# Fitting a nanobody to TsaE

The target is the tRNA threonylcarbamoyladenosine biosynthesis protein TsaE from Chrysiogenaceae.

Target sequence: MTTEIKVTTSSEDDTFSLGETIASRIPGPIIIGLKGQLGAGKTTLVKGIARGLGIDPDTVTSPTYSIAQHYEASPHSLCHCDLYRLHSEDDFYHSGIDEMLEDAIAVVEWPEMLPAAITTSSAYGEITLSAISEHERLVSLRLPFWAEGQELPAGE

Starting nanobody: QVKLEESGGGLVQAGGSLRLSCAASGSLSRFTDMGWFRQAPGKEREFVADILWHVDFDYYADSVKGRFTIYRDNYKNTVYLQMNSLKPEDTAVYYCNAPLRGTQEQYWGQGTQVTVSS

In silico complex, binder last:
């Protein structure tokens, strides 16, 4: 059971810091679908997530053409994927992305292309960013590690 | 070395209040956030509350929402959990937890016992 949390950020720096905080609470491998229009702050949020995992945020770039990018960290690496260029669920399995997402903290843009087996998993979360104004964003969080009654691992 | 020290636990009657403290050995700015977890006898550890630094936001488990309040004192490098309207179901060992910024390292306190009698 995943509770929706809504947070308003007032600047790019706040969106970055939210990403950093979210990452600090991820207990282990998870797939996080990331939705939002172009310019809504998705890249800023991912850079914050990378920082929270101990990855230099300046190395984070768009995975649109590469489909997936891997950033090494310990104990869990970041996989940043953009499924925009996929055409079907079969493309997902044939691309090898399913194996890349195993045992990683994965942030997946265009999560609509993810198989239902993933999006119904207990290790799936979703973040949606919406512009409220020039500098304000509404961030909707459905994260399993912030749900009532969910077992959280002792720290690792 | 970073240390987290919980205090404020004890025995209280149902309907009563307690305030837990988690004192950090250094500045709170070394962490991205701080949270409280609890473990009741025979149960798995569960989330209670978390306070985030940069987006004026506190998050609570549904079972404690409206009764518990998390807040911080940067001068004392301490995060508090004010627990009101306590129920026997709140009986547990309470742990504070803080992730170190820029790493995947997390720090846990030793725990403090809260016992709520009917």
């Amino acid at each position: 059971m995943t509770t929706e949390i809504k947070v308003t950020t007032s600047s790019e720096d706040d969106t970055f810091s939210l990403g950093e905080t979210i990452a600090s609470r991820i207990p282990g491998p998870i797939i996080i679908g990331l939705k939002g229009q172009l310019g809504a702050g998705k890249t800023t949020l991912v850079k914050g997530i990378a920082r929270g995992l101990g990855i230099d945020p300046d190395t984070v770039t768009s995975p649109t053409y590469s489909i997936a990018q891997h950033y090494e960290a310990s104990p869990h690496s970041l996989c940043h994927c953009d499924l925009y260029r996929l055409h079907s669920e079969d493309d997902f399995y044939h691309s090898g992305i399913d194996e890349m997402l195993e045992d990683a903290i994965a942030v997946v843009e265009w999560p609509e292309m993810l198989p239902a087996a993933i999006t119904t998993s207990s290790a799936y979360g979703e973040i949606t960013l919406s512009a409220i104004s020039e500098h304000e964003r509404l961030v909707s969080l459905r994260l399993p590690f912030w749900a009532e009654g969910q077992e959280l691992p002792a720290g690792e | 070395q970073v240390k987290l020290e919980e205090s404020g636990g004890g025995l209280v009657q149902a309907g009563g209040s307690l305030r837990l403290s988690c004192a950090a050995s250094g500045s709170l700015s070394r962490f991205t956030d701080m949270g409280w977890f609890r473990q009741a006898p025979g149960k798995e550890r569960e989330f209670v509350a978390d306070i985030l630094w940069h987006v004026d936001f506190d998050y609570y488990a549904d079972s404690v929402k409206g009764r518990f309040t998390i807040y911080r004192d940067n001068y004392k490098n301490t995060v508090y959990l004010q627990m009101n309207s306590l129920k026997p179901e709140d009986t547990a060992v309470y742990y504070c937890n803080a992730p170190l910024r820029g790493t995947q390292e997390q720090y846990w306190g030793q725990g403090t016992q809260v016992t709520v009698s009917s």

The site spans a target helix carrying D14, S17, L18, E20, T21, S24 and R25, a strand at I5–V7, residues around L53 and P75, and the tail from W146 onward. Numbering is sequential along each chain, without an antibody scheme.

All structures and binding effects here are computed and await experimental confirmation. Each variant is made from, and compared with, the best design so far, called the template. Substitutions are always in the binder.

## D50→L and P99→K

Problem: How are D50→L and P99→K predicted to alter the interaction?

Solution: It is greatly diminished, so the template stays. In the template, D50 in CDR2 forms a salt bridge with target R25, and P99 in CDR3 rests against target S24 and R25. The variant has no reliable placement. Removing an acid and adding a positive charge beside arginine may both hurt.

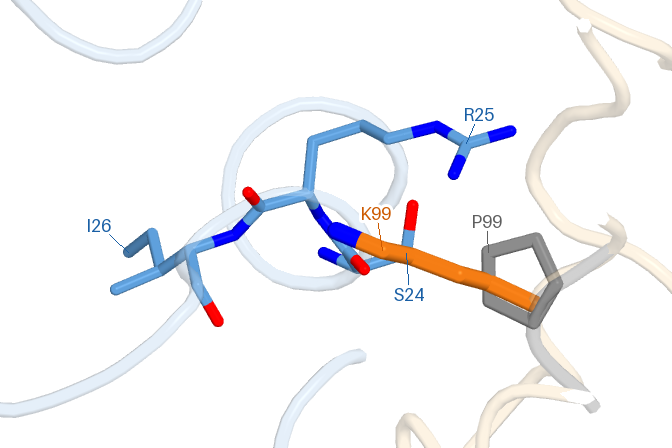
P99→K overlaid on the template's pose by target S24, R25 and I26, with the old side chain gray, the new one orange and target residues blue. Each close-up shows one of several predicted models, with close polar atoms joined by dashes; the description keeps to bonds found in a majority of the models.

## Q106→H

Problem: If we introduce Q106→H, should we expect the binder to improve?

Solution: Yes, improvement is expected, and H106 enters the template. At this CDR3 position, glutamine and histidine both hydrogen-bond to the backbone of target S24, so the contacts do not explain the gain.

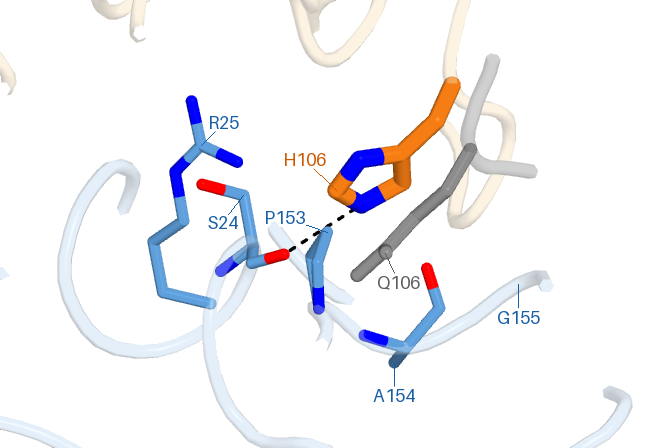
Q106→H with target S24, R25 and P153–G155.

## Q104→L and H106→N

Problem: Would Q104→L with H106→N help or hurt the modelled interaction?

Solution: Hurt, badly, and both are dropped. Q104 in CDR3 hydrogen-bonds to the backbone of target L53, S74 and H76, while H106 engages that of target S24. The variant cannot be positioned with confidence. Leucine's side chain forms no hydrogen bonds and asparagine may fall short, but their effects cannot be separated.

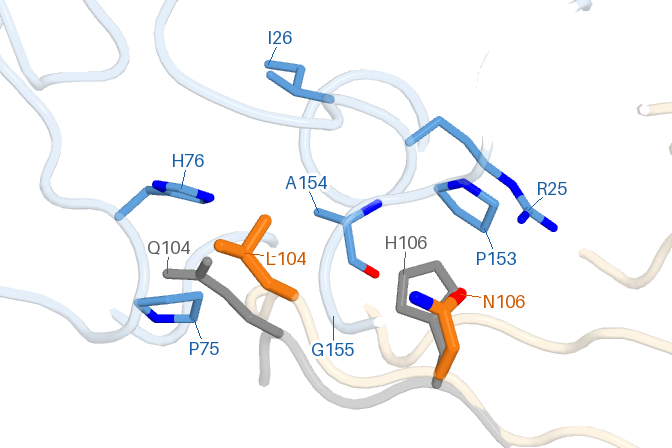
Q104→L and H106→N on the template's pose, near target R25, P75 and H76.

## D33→Y and V55→D

Problem: Do D33→Y and V55→D impair predicted binding?

Solution: Yes, severely, and the template stands. D33 in CDR1 touches target T21 and pairs with target R25; V55 in CDR2 lies against target V7 and D14. No dependable complex emerges. Plausibly, tyrosine forfeits the salt bridge while the new aspartate repels target D14.

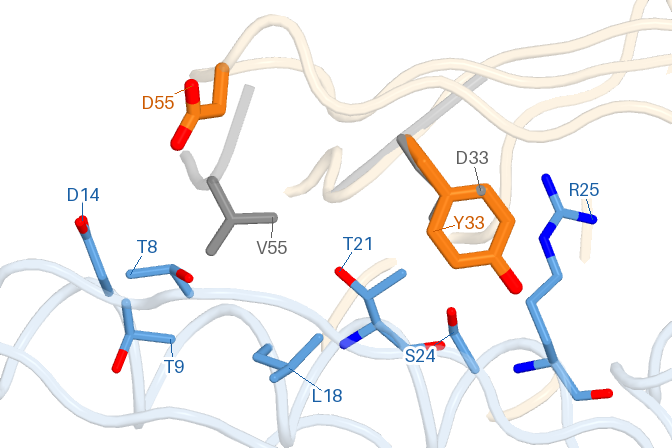
D33→Y and V55→D on the template's pose, near target D14, T21 and R25.

## N97→I

Problem: Is this binder predicted to be improved by N97→I?

Solution: It appears not; modelled binding worsens sharply, and N97 stays. This CDR3 asparagine hydrogen-bonds to target R25, and with isoleucine the binding arrangement becomes uncertain. As the only change, it suggests that the arginine needs a polar partner here.

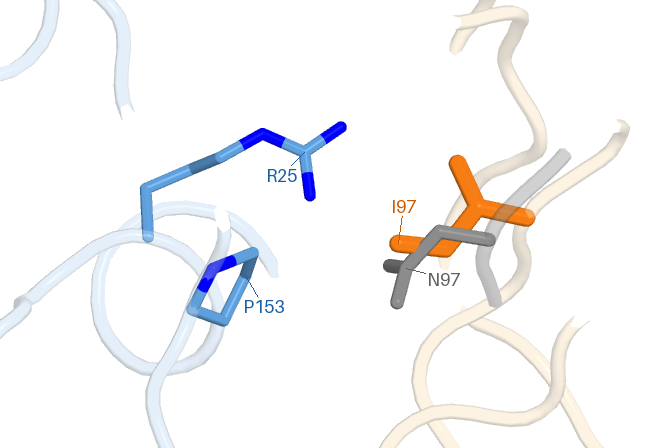
N97→I with target R25 and P153.

## L52→F and N97→S

Problem: Which is expected to bind more tightly, the variant with L52→F and N97→S or the template?

Solution: The template, by far, so it is retained. L52 in CDR2 contacts target T21, and N97 hydrogen-bonds to target R25. The variant finds no convincing fit. Serine may be too short to reach the arginine, and phenylalanine's own effect cannot be read from this pair.

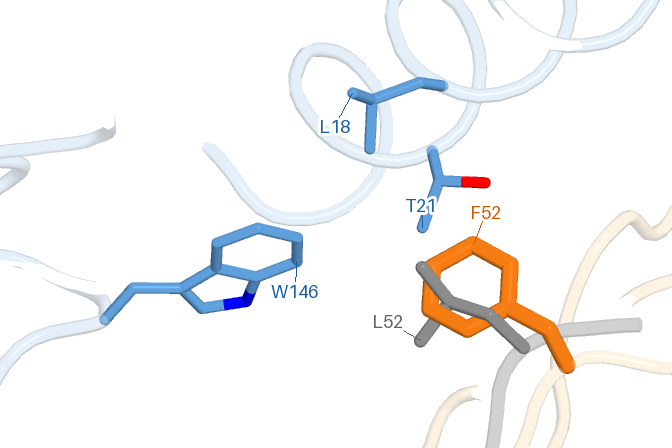
L52→F on the template's pose, with target L18, T21 and W146.

## V55→I and Q104→I

Problem: What do V55→I and Q104→I do to the computed interaction?

Solution: They diminish it, and the pair is set aside. I55 keeps valine's contact with target D14 and trades target V7 for L18. I104 still touches target P75 but loses glutamine's hold on the target backbone at L53, S74 and H76. That loss is the likelier cause, though it is not isolated.

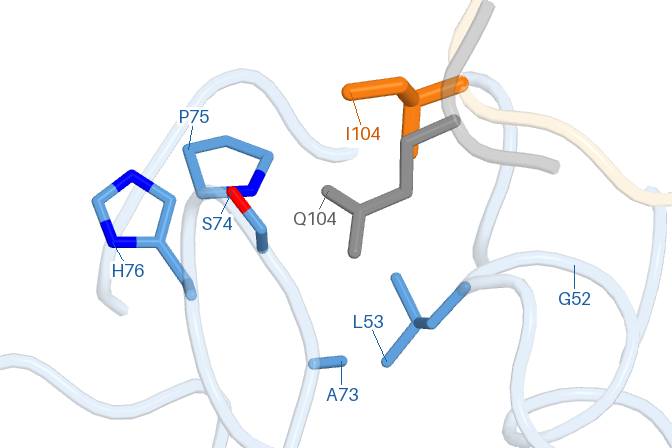
Q104→I with target G52, L53 and A73–H76.

## D33→T and H106→M

Problem: Should we expect a better binder from D33→T with H106→M?

Solution: No, expect a steep decline; neither is kept. The template's D33 forms a salt bridge with target R25, and H106 bonds to the backbone of target S24. The variant's position is unresolved. Threonine lacks the charge and methionine lacks a hydrogen-bond donor in its side chain, so either could be responsible.

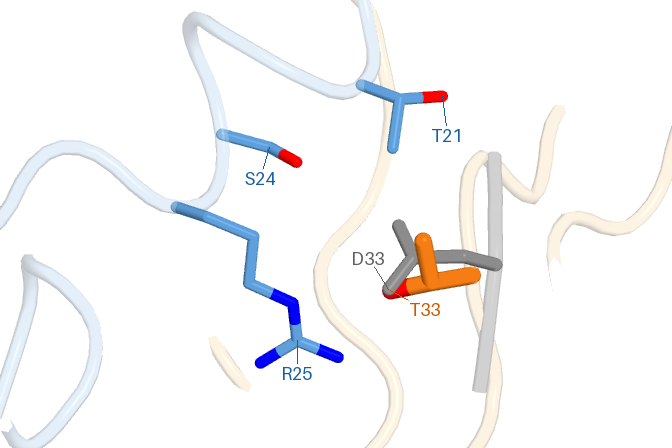
D33→T on the template's pose, with target T21, S24 and R25.

## D33→E and G35→E

Problem: Are D33→E and G35→E predicted to help or hurt?

Solution: Hurt, considerably, leaving the template unchanged. D33 pairs with target R25, which G35, also in CDR1, only grazes. The variant yields no trustworthy complex. Although acids complement arginine, longer side chains may crowd this spot, especially where glycine had none.

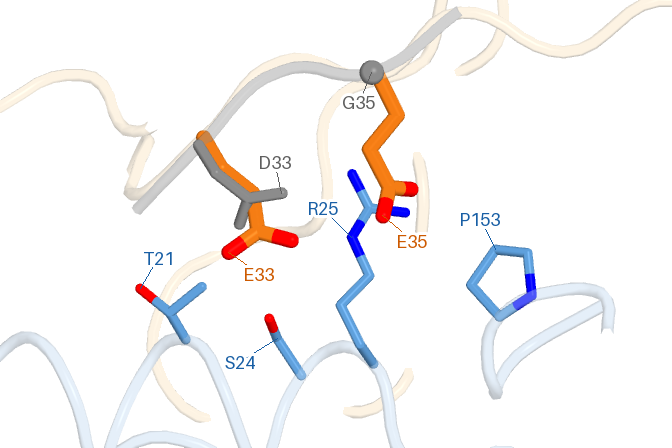
D33→E and G35→E on the template's pose, near target T21, S24 and R25.

## W53→I and V55→I

Problem: Is binding expected to suffer from W53→I and V55→I?

Solution: No, predicted binding improves greatly, and both join the template. Position 53 in CDR2 has no lasting target contact with either side chain. Position 55 moves from target V7 and D14 to S17 and L18, where isoleucine may fit the helix better. Binder T32 gains contact with target S24, while binder H54 leaves target S17. Neither substitution can claim the gain alone.

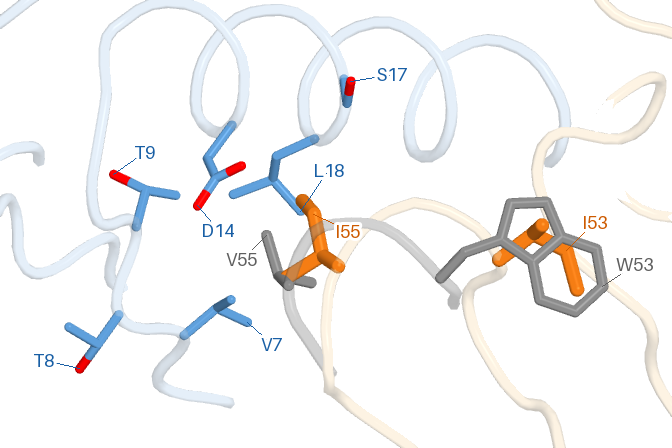
W53→I and V55→I with target V7, D14, S17 and L18.

## G35→A and F57→L

Problem: Do G35→A and F57→L improve the binder in the model?

Solution: It appears not; predicted binding worsens, and both are discarded. A35, like glycine, just brushes target R25. In CDR2, L57 keeps target V7 but loses I5, which the larger ring reached. Binder F37 also parts from target L152, and binder D50 loses its salt bridge to target R25. Thinner packing or crowding near the arginine could account for this.

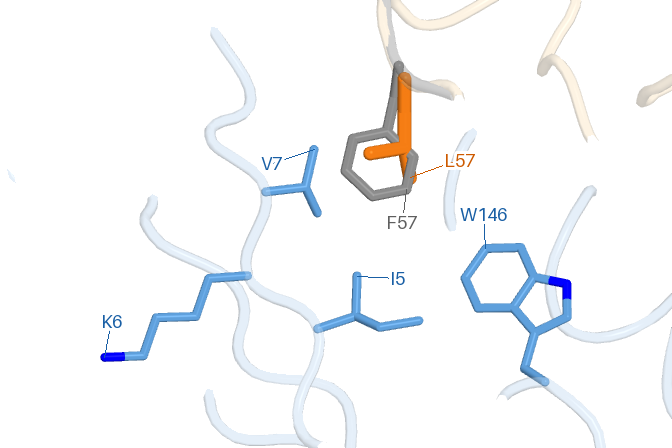
F57→L with target I5, K6, V7 and W146.

## Y59→H

Problem: Compare the Y59→H variant with the template: which is predicted to bind more tightly?

Solution: Neither; they look about equivalent, and Y59 stays. This CDR2 tyrosine lies against target I5 and W146. Histidine gives up I5 but keeps W146 and hydrogen-bonds to it, perhaps an even exchange.

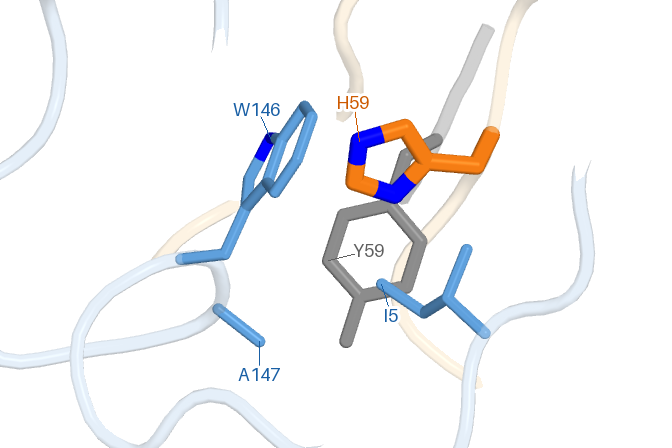
Y59→H with target I5, W146 and A147.

## D33→Y and D50→E

Problem: How does the modelled interaction respond to D33→Y and D50→E?

Solution: It is diminished, so both aspartates remain. Y33 leans against target R25 but loses the salt bridge and the contact with target T21. E50 preserves its own bridge and adds a hydrogen bond to target W146, and binder Y59 reaches target A147. However, binder N97 and P99 lose their contacts with R25, suggesting that the arrangement around the arginine is disturbed.

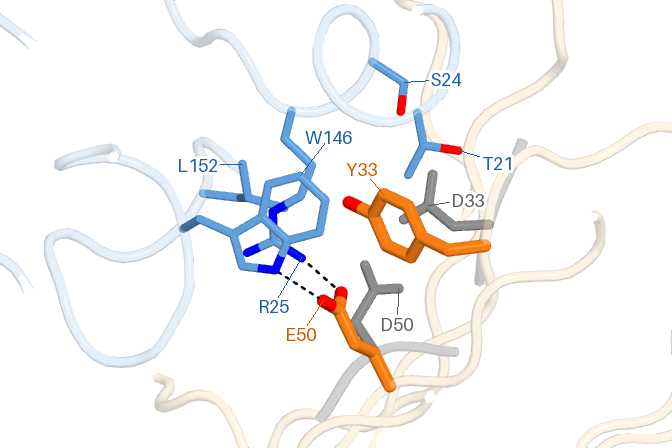
D33→Y and D50→E with target T21, R25 and W146.

## L52→F and Y59→F

Problem: If we introduce L52→F and Y59→F, should we expect improvement?

Solution: Yes, a gain is expected, and both are carried forward. Where leucine touched only target T21, F52 also reaches target L18 and W146. F59 retains tyrosine's packing with target I5 and W146. The broader hydrophobic contact of F52 is a plausible but unisolated cause. Its acceptance here points toward N97→S as the trouble in the earlier pair.

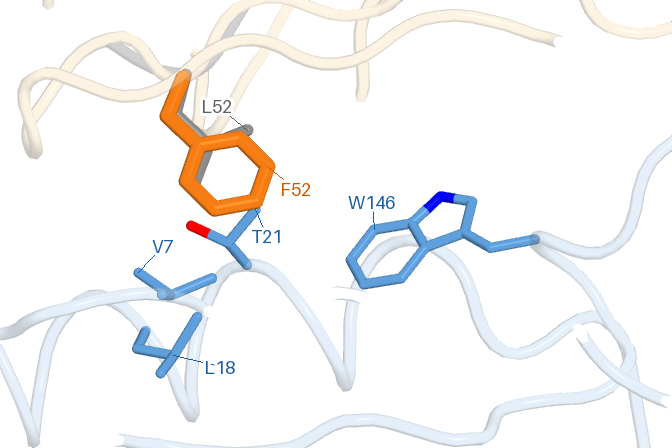
L52→F with target V7, L18, T21 and W146.

## I55→Y

Problem: Would I55→Y help or hurt predicted binding?

Solution: Hurt, heavily, and I55 stays. Isoleucine sits against target S17 and L18, whereas tyrosine only skims target D14. The binder shifts: its T32 loses contact with target E20 and its hydrogen bond to S24, and its F37 leaves target L152. Binder G42 and E44 form new backbone hydrogen bonds with target L152 and Q150. The ring seems too bulky for this spot.

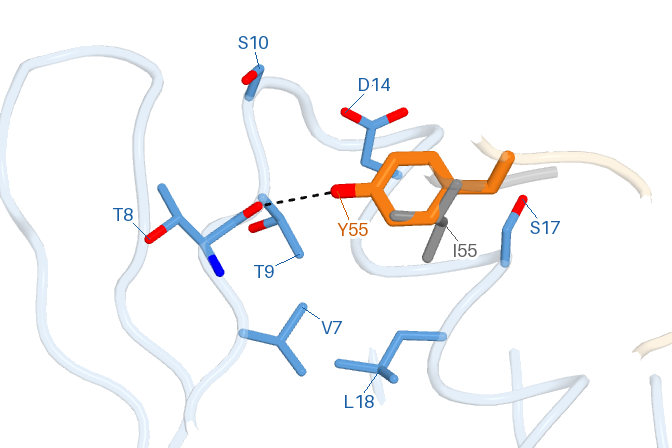
I55→Y with target V7, D14, S17 and L18.

## What this target wants

The best design carries L52→F, W53→I, V55→I, Y59→F and Q106→H. It is predicted to bind far better than the start, with a confidently modelled interface.

Final sequence: QVKLEESGGGLVQAGGSLRLSCAASGSLSRFTDMGWFRQAPGKEREFVADIFIHIDFDFYADSVKGRFTIYRDNYKNTVYLQMNSLKPEDTAVYYCNAPLRGTQEHYWGQGTQVTVSS

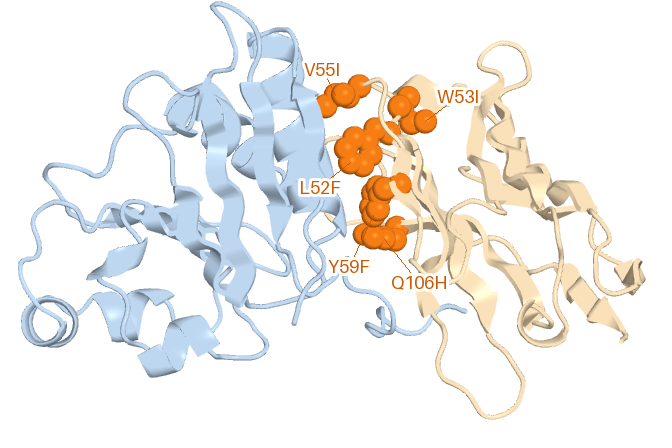
The final complex, with the target pale blue, the binder pale orange and side chains that differ from the start as orange spheres.

The predictions favor surrounding target R25 with compact polar partners: binder D33 and D50 for salt bridges and N97 for hydrogen bonding, with P99 alongside and glycine at 35. Every variant altering these positions fares worse, although only N97 is tested alone.

Across target I5, V7, L18, T21 and W146, they favor hydrophobic coverage from CDR2: phenylalanine at 52 and 57, an aromatic ring at 59, and a medium-sized aliphatic side chain at 55, with isoleucine at both 53 and 55 in the best design. In CDR3, they favor Q104 and H106 as hydrogen-bond donors to the target backbone.

The models argue against nonpolar replacements for these polar anchors, added bulk or positive charge around target R25, a bulky ring at binder position 55 and, less certainly, an acid there beside target D14.